# Nanobody design against DNA polymerase III subunit chi

The binder covers a surface of Ectothiorhodospiraceae DNA polymerase III subunit chi where strands and loops meet a helix, mixing hydrophobic side chains with arginines. The binder is a nanobody, and both chains are numbered sequentially.

Target sequence: MAQTPRIDFYVLTTVAAAARELFCCRLTEKAYRQGYRVFILTGDKALTQALDLQLWTFRAGSFVPHATLGQADDEPVVLGEQPPRLAVDLLINLAAHCPNHWQRLSRIAEIVTQQPESLELARERFRCYRNDGAQPTYHRLAPP

Starting nanobody: EVQLVESGGGLVQAGGSLRLSCVASGITLEGGMNAWYRQPPGNERDWVATILGDDSFQADSVKGRFTVSRDNAKNTLYLQMNSLEPEDTATYYCWDFLSGIWGQGTLVTVSS

Folding the sequences together gives this model.
């Protein structure tokens, strides 16, 4: 049987860019508590630095052990600008394009807002997955 | 050829109503994700409303006043606009997620 990743597009009902980052942090915490190894693909060094801090601060009492790629890569959550070579249970894609070698992953989470640029880029990623035989699914969500 | 064609724009007084239509050809809208955007004169394109499968949602600025719907038999997306205000003046565009196609736009002018 062909094994394609489970790909979920979380469609937030807002244009607010900050909602995407906050949802990323909340999804990461939930996955971490369930024992997942999580990679956050940012595609952008400034976003990596912002999320590295935000994972400590987004909720009072949060504890999500994490590192940026190239540091201690044995943390349960790793952030980076390029797709990981290490095995992960969940990749959260915040980058503009579908990840290189995404077919090797088990599960991909995509986070989309109602900004026209966000939707246009999400369409390109959705088509990237579909054209190679994956069947991504949409989920409507209120902003966190 | 894939096309989205908006219609129903025009001049209306504040407090009035309009219904915009977006007729699709070359693609099927049923079950998909479709959106309305608007571009006020001299401003950036703003999100108005989205329909995703059977679910719809609207920007806060139009919530309670605008309703997006889809008639699958006519392959047509609608935007019902009530209680129109001068700030609703814009060119309104429909968009289909899967094809990536935009309509040409239809101008709505709301006079005070």
């Amino acid at each position: 049987m062909a094994q394609t990743p489970r790909i979920d597009f979380y469609v937030l009902t807002t244009v607010a860019a900050a909602a995407r980052e906050l949802f990323c942090c909340r999804l990461t915490e939930k996955a971490y508590r369930q024992g997942y190894r999580v990679f956050i693909l940012t595609g952008d060094k400034a976003l990596t630095q912002a999320l590295d801090l935000q994972l400590w601060t987004f909720r009072a009492g949060s504890f999500v052990p994490h590192a940026t790629l190239g540091q201690a890569d044995d943390e349960p959550v790793v952030l980076g600008e390029q797709p990981p070579r290490l095995a992960v249970d969940l990749l959260i894609n915040l980058a503009a394009h579908c990840p290189n070698h995404w077919q090797r992953l088990s599960r991909i989470a995509e986070i989309v807002t109602q900004q026209p640029e966000s939707l246009e880029l999400a369409r390109e990623r959705f088509r990237c997955y579909r054209n190679d035989g994956a069947q991504p699914t949409y989920h409507r969500l209120a902003p966190p | 050829e894939v096309q989205l064609v908006e219609s129903g724009g025009g001049l209306v007084q504040a407090g009035g109503s309009l219904r915009l239509s977006c007729v699709a050809s070359g693609i099927t809208l049923e079950g998909g994700m479709n959106a309305w955007y608007r571009q006020p004169p001299g401003n950036e394109r703003d999100w108005v409303a989205t329909i995703l499968g059977d679910d719809s949602f609207q920007a806060d600025s139009v919530k309670g006043r605008f309703t997006v719907s889809r008639d699958n038999a006519k392959n047509t997306l609608y935007l019902q606009m009530n209680s129109l205000e001068p700030e609703d003046t814009a060119t309104y565009y429909c968009w289909d997620f899967l094809s990536g196609i935009w309509g040409q736009g239809t101008l709505v002018t709301v006079s005070s």

All structures and outcomes here are computed, and none is confirmed by experiment. Each variant changes the incumbent, the best design so far, and is compared with it. Changes always refer to binder residues.

## Variant 1

Q: What does D55S do in CDR2?

A: It is predicted to be neutral, so the incumbent stays. Serine packs against target R140 as aspartate does, suggesting that the negative charge contributes little here.

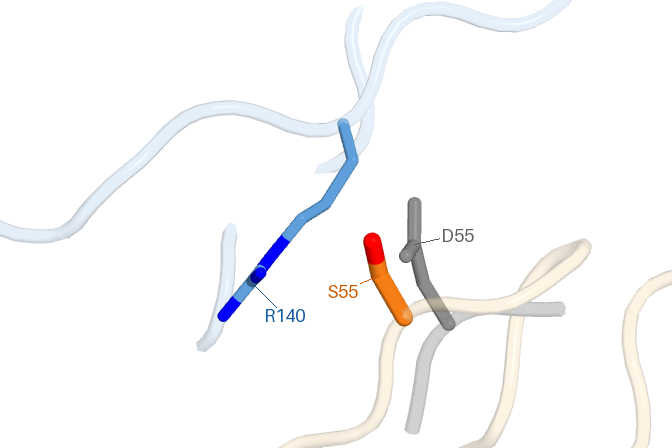
D55S beside target R140, with the old side chain gray, the new one orange and the target blue. Here and below, any dashes link polar atoms that lie close in one sampled model; the text follows the consensus of the predictions, so the two can differ.

## Variant 2

Q: How does S99D in CDR3 fare?

A: Predicted affinity is lower, and the change is dropped. Both residues only graze target R123, so the contacts do not explain the loss.

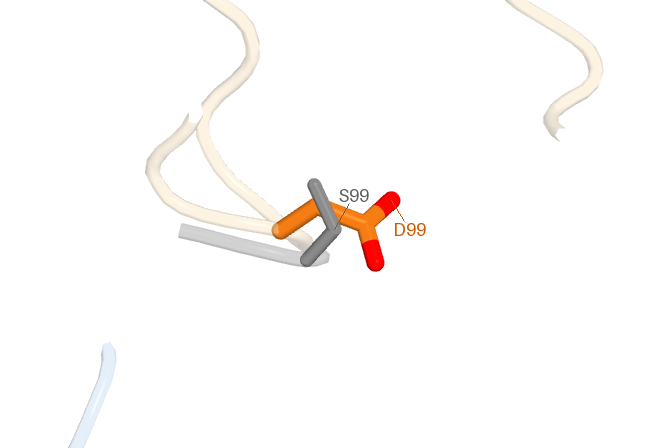
S99D, with no target residue close enough to draw.

## Variant 3

Q: What follows from F97L+G100Y in CDR3?

A: The pair is computed to be strongly unfavorable. The incumbent's F97 rests against target L119, A122, R123, F126 and Y138, while G100 only brushes R123. The variant has no reliable pose, and the two effects cannot be separated.

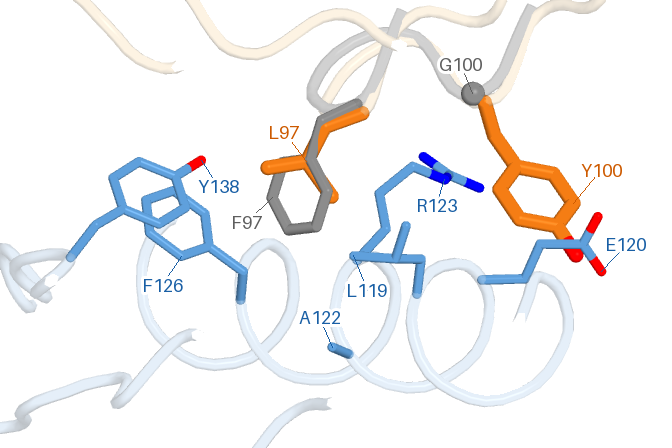
F97L+G100Y laid onto the earlier pose, near target L119, R123, F126 and Y138.

## Variant 4

Q: What is the effect of S56P in CDR2?

A: Predicted affinity is higher, making this the incumbent. S56 hardly reaches target R140, whereas the P56 backbone hydrogen-bonds to it. Proline restricts backbone rotation and may hold the loop in a suitable shape.

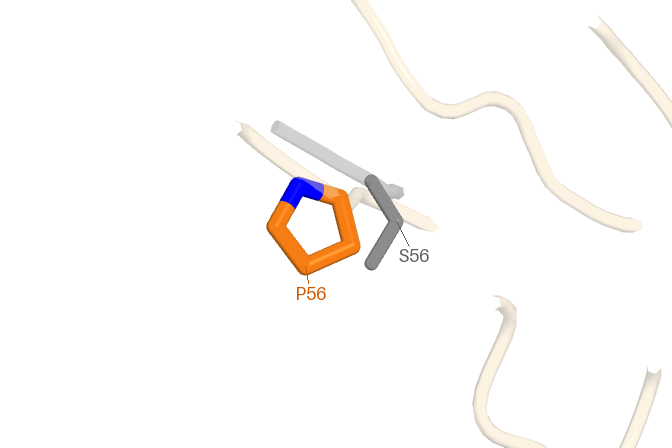
S56P, with no target residue near enough to appear.

## Variant 5

Q: How does D55E in CDR2 compare?

A: The change is predicted to be neutral and is not kept. With P56 present, D55 forms a salt bridge with target R140. The longer glutamate preserves both that bridge and the packing.

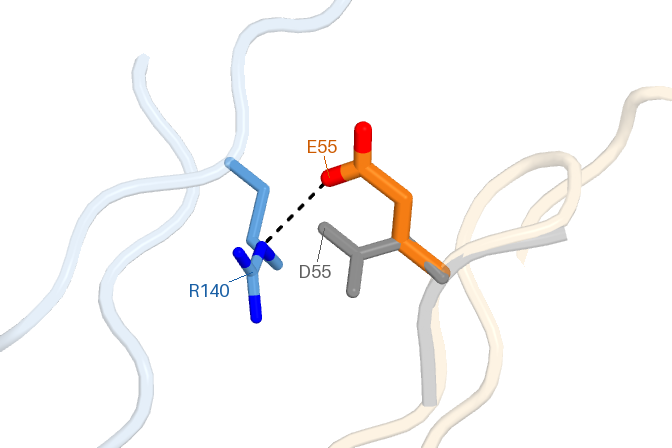
D55E next to target R140.

## Variant 6

Q: What happens with G100W in CDR3?

A: Predicted affinity is much lower. Glycine scarcely meets target R123, while tryptophan lies against L119, E120 and R123. Added contact is therefore no guarantee of improvement: the ring may crowd the helix, or the loop may need glycine's flexibility.

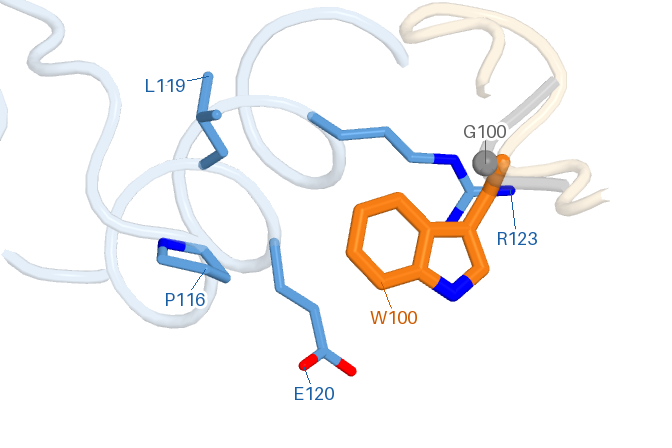
G100W with target P116, L119, E120 and R123.

## Variant 7

Q: What does F97E do in CDR3?

A: It is predicted to be highly deleterious. No dependable pose emerges. Glutamate replaces the ring that sits among target L119, A122, F126 and Y138, and this largely hydrophobic site probably accommodates a charge poorly.

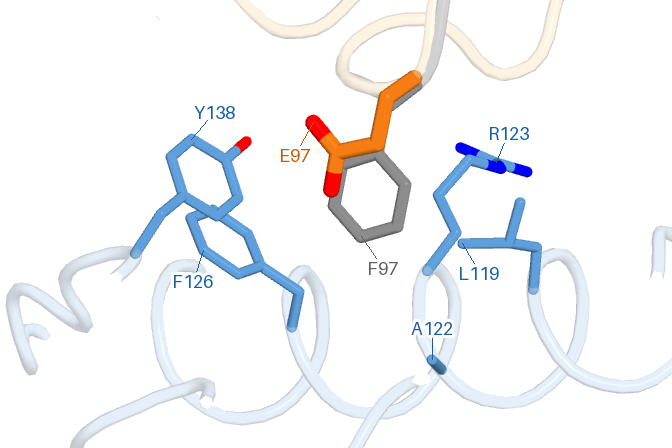
F97E laid onto the earlier pose, among target L119, A122, R123, F126 and Y138.

## Variant 8

Q: How does M33I+L52G, spanning CDR1 and CDR2, fare?

A: The combination is computed to be very unfavorable. In the incumbent both residues contact target V11, and L52 also meets Y138 and R140. The variant's placement is uncertain. Removing leucine plausibly leaves a gap over the strands, though branched isoleucine may also fit badly.

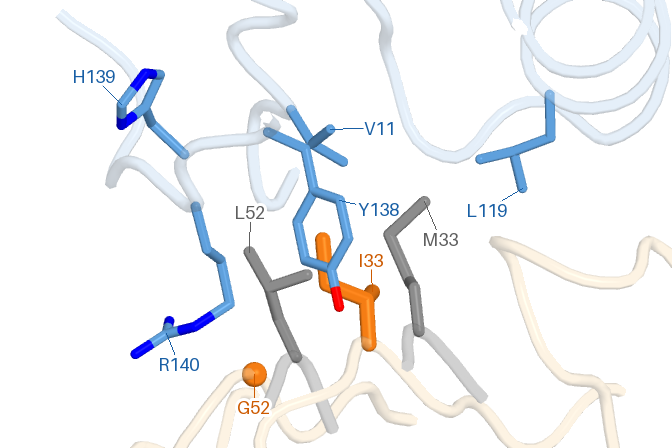
M33I+L52G near target V11, Y138 and R140.

## Variant 9

Q: What comes of F57S+F97W+S99E+G100Y, in CDR2 and CDR3?

A: Predicted affinity is far lower. Serine removes the F57 ring that covers target T13, Q114 and R140, while three side chains facing the helix grow. With four changes and no trustworthy pose, the cause remains open.

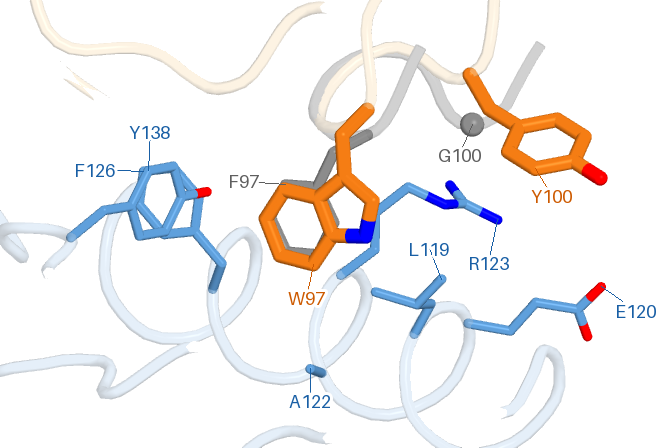
F97W and G100Y from this variant, near target L119, R123, F126 and Y138.

## Variant 10

Q: What is the result of F97M+S99Y in CDR3?

A: The pair is predicted to be strongly deleterious, and its pose is unresolved. Methionine is hydrophobic but may not reproduce phenylalanine's flat fit by target F126 and Y138. A bulky tyrosine near target R123 could also contribute.

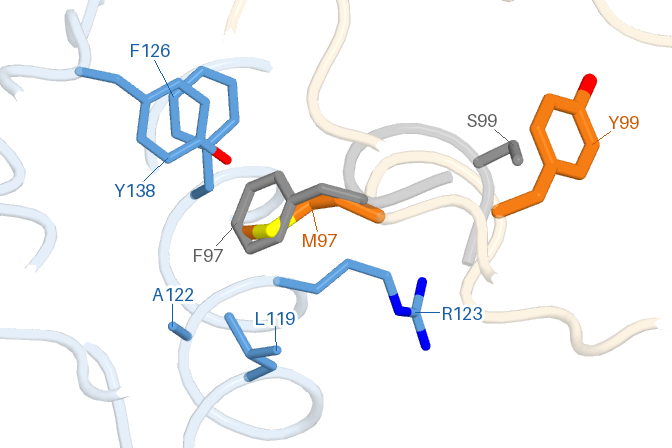
F97M+S99Y with target L119, R123, F126 and Y138.

## Variant 11

Q: How does T50I+L52M+F97D+L98Y, across CDR2 and CDR3, compare?

A: It is computed to be highly unfavorable, with no credible pose. Isoleucine cannot make T50's hydrogen bond to target Q114, and aspartate brings charge to the F97 site. The packing of L52 on target V11 and of L98 on target F126 and R130 is also at stake, so no single change can be blamed.

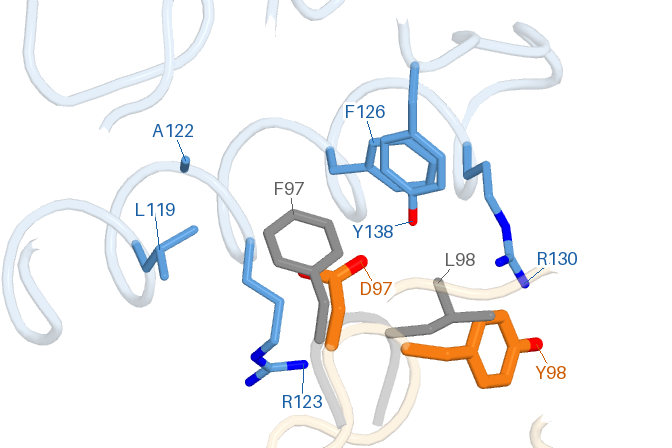
F97D and L98Y laid onto the earlier pose, near target R123, F126, R130 and Y138.

## Variant 12

Q: What does F97L do on its own?

A: Predicted affinity is much lower. The binder moves: L97 now lies against target Y10 and F23, with backbone hydrogen bonds to R6 and Y10. Binder M33 loses target V11, and binder L98 loses target F126. Hydrophobicity alone seems insufficient at position 97, where the ring's shape probably anchors the pose.

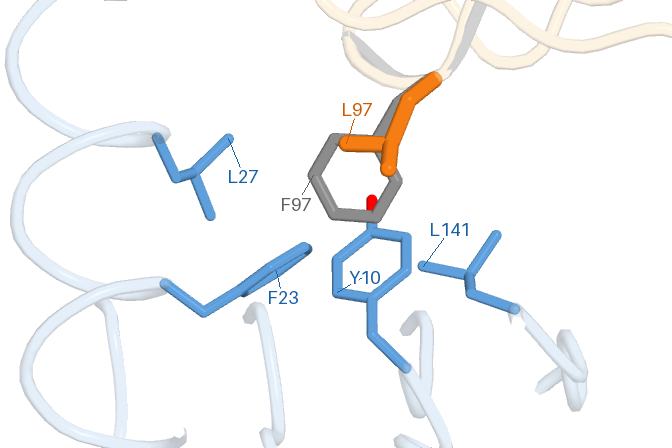
F97L with the old binder laid onto the new pose, near target Y10, F23, L27 and L141.

## Variant 13

Q: What follows from G53K+W95Y, in CDR2 and CDR3?

A: The pair is computed to be strongly favorable and becomes the incumbent. G53 has no consistent contact, but K53 reaches target Y138, which binder M33 now also touches. Y95 keeps tryptophan's contact with target L119. Better coverage of Y138 or a better fit of the smaller ring could explain the gain; neither change is isolated.

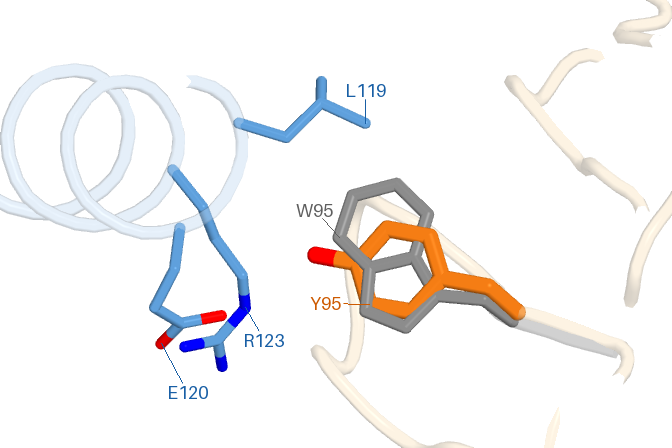
W95Y from this variant, with target L119, E120 and R123.

## Variant 14

Q: How does K53E+S99R, in the same two loops, fare?

A: It is predicted to be deleterious. E53 largely withdraws from target Y138, and R99 lacks the backbone hydrogen bond that S99 now makes to target R123. Binder M33 and L52 also lose target Y138 and H139, respectively. Either change may loosen the fit.

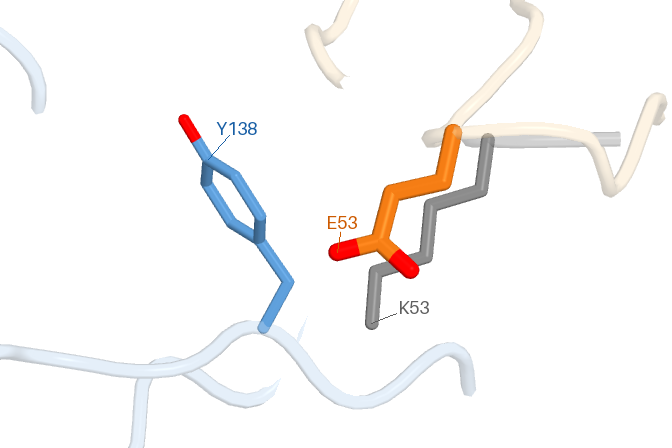
K53E from this variant, beside target Y138.

## Variant 15

Q: What happens with F57I+G100P, in CDR2 and CDR3?

A: Predicted affinity is far lower, and the binder cannot be placed reliably. Isoleucine lacks the broad face that F57 presents to target T13, Q114 and R140, and proline may distort CDR3. Their shares of the loss are unknown.

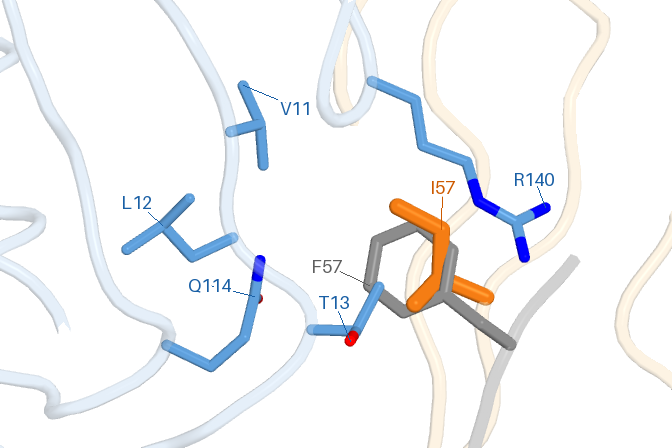
F57I from this variant, near target T13, Q114 and R140.

## Variant 16

Q: What is the effect of D55A+F97P+L98F+S99A, in CDR2 and CDR3?

A: The set is computed to be very unfavorable, and the pose shifts. A55 cannot form the salt bridge with target R140, P97 retains only target L119, F98 misses target F126, and K53 leaves target Y138. Backbone hydrogen bonds from positions 98 and 99 to target R123 survive but apparently cannot compensate.

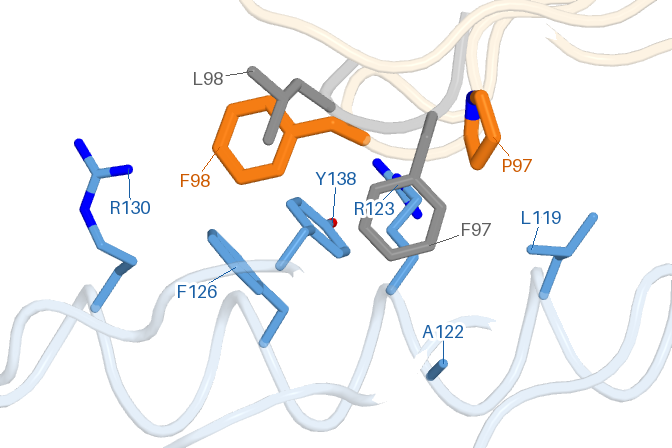
F97P and L98F from this variant, with target L119, R123, F126 and Y138.

## Variant 17

Q: How does M33W+D55S+L98E+S99G, across all three CDRs, compare?

A: It is predicted to be beneficial and becomes the incumbent. W33 keeps methionine's packing on target V11 and Y138 and extends to V112 and L119. E98 retains target F126 and adds packing and a hydrogen bond to Y138. S55 trades the salt bridge with target R140 for a hydrogen bond, and G99 keeps the backbone bond to target R123.

Fuller hydrophobic packing and the E98 bond may outweigh what is lost, including K53's packing on target Y138 and L52's on target H139. The gain belongs to the four changes together.

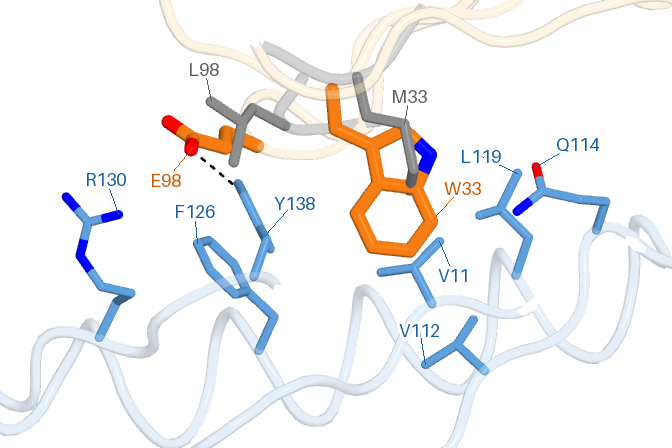
M33W and L98E from this variant, with target V11, V112, L119, F126 and Y138.

## Variant 18

Q: What comes of K53G+P56S+Y95W+E98D, in CDR2 and CDR3?

A: Predicted affinity is lower, so the incumbent stands. G53 gives up a marginal contact with target Y138, and S56 loses the backbone hydrogen bond to target R140. The shorter D98 still hydrogen-bonds to target R123 and Y138 but no longer packs on F126 or Y138. W95 keeps target L119, while binder F97 loses it. Several small losses may add up.

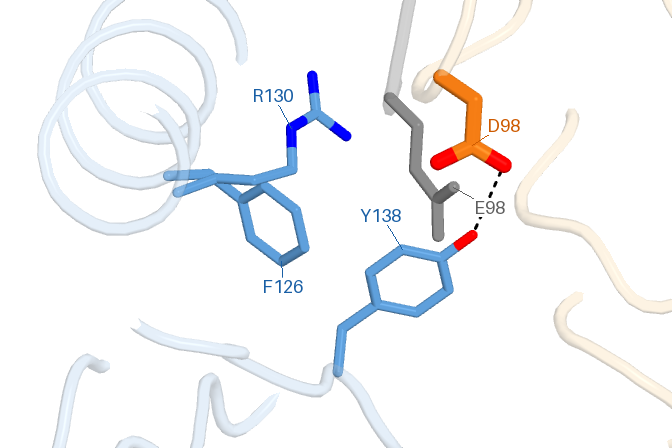
E98D from this variant, near target F126, R130 and Y138.

## The best design and what the target wants

Variant 17 is the best overall, carrying M33W+G53K+D55S+S56P+W95Y+L98E+S99G. Its predicted affinity is much higher than the starting design's, and its interface is modelled with confidence.

Final nanobody: EVQLVESGGGLVQAGGSLRLSCVASGITLEGGWNAWYRQPPGNERDWVATILKDSPFQADSVKGRFTVSRDNAKNTLYLQMNSLEPEDTATYYCYDFEGGIWGQGTLVTVSS

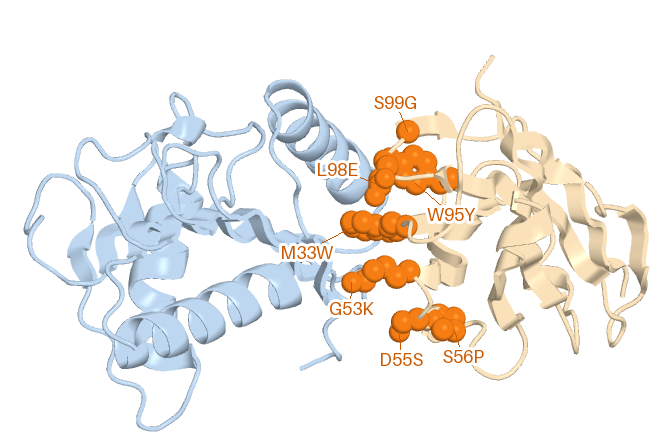
The final complex, with the target pale blue, the binder pale orange and side chains that differ from the start as orange spheres.

The predictions favor phenylalanine at binder position 97, set among target L119, A122, R123, F126 and Y138. Every variant replacing it fares much worse, including the single changes to leucine and glutamate.

Over the target's strands and loops, they favor hydrophobic cover from binder W33, L52 and F57. Binder Y95 meets target L119, and E98 combines reach to target F126 with a hydrogen bond to Y138. K53 arrives with Y95 but ends with little contact. Support for these residues comes only from combined changes.

Around target R140, the predictions favor binder P56 and accept serine, aspartate or glutamate at position 55. Binder T50 hydrogen-bonds to target Q114, while framework Y37, W47 and W102 add contacts whose importance is untested.

Near target R123, they favor small residues at binder positions 99 and 100, with the backbone of 97 to 99 supplying hydrogen bonds. Avoid bulk at 100, aspartate at 99 and, above all, loss of the phenylalanine at 97.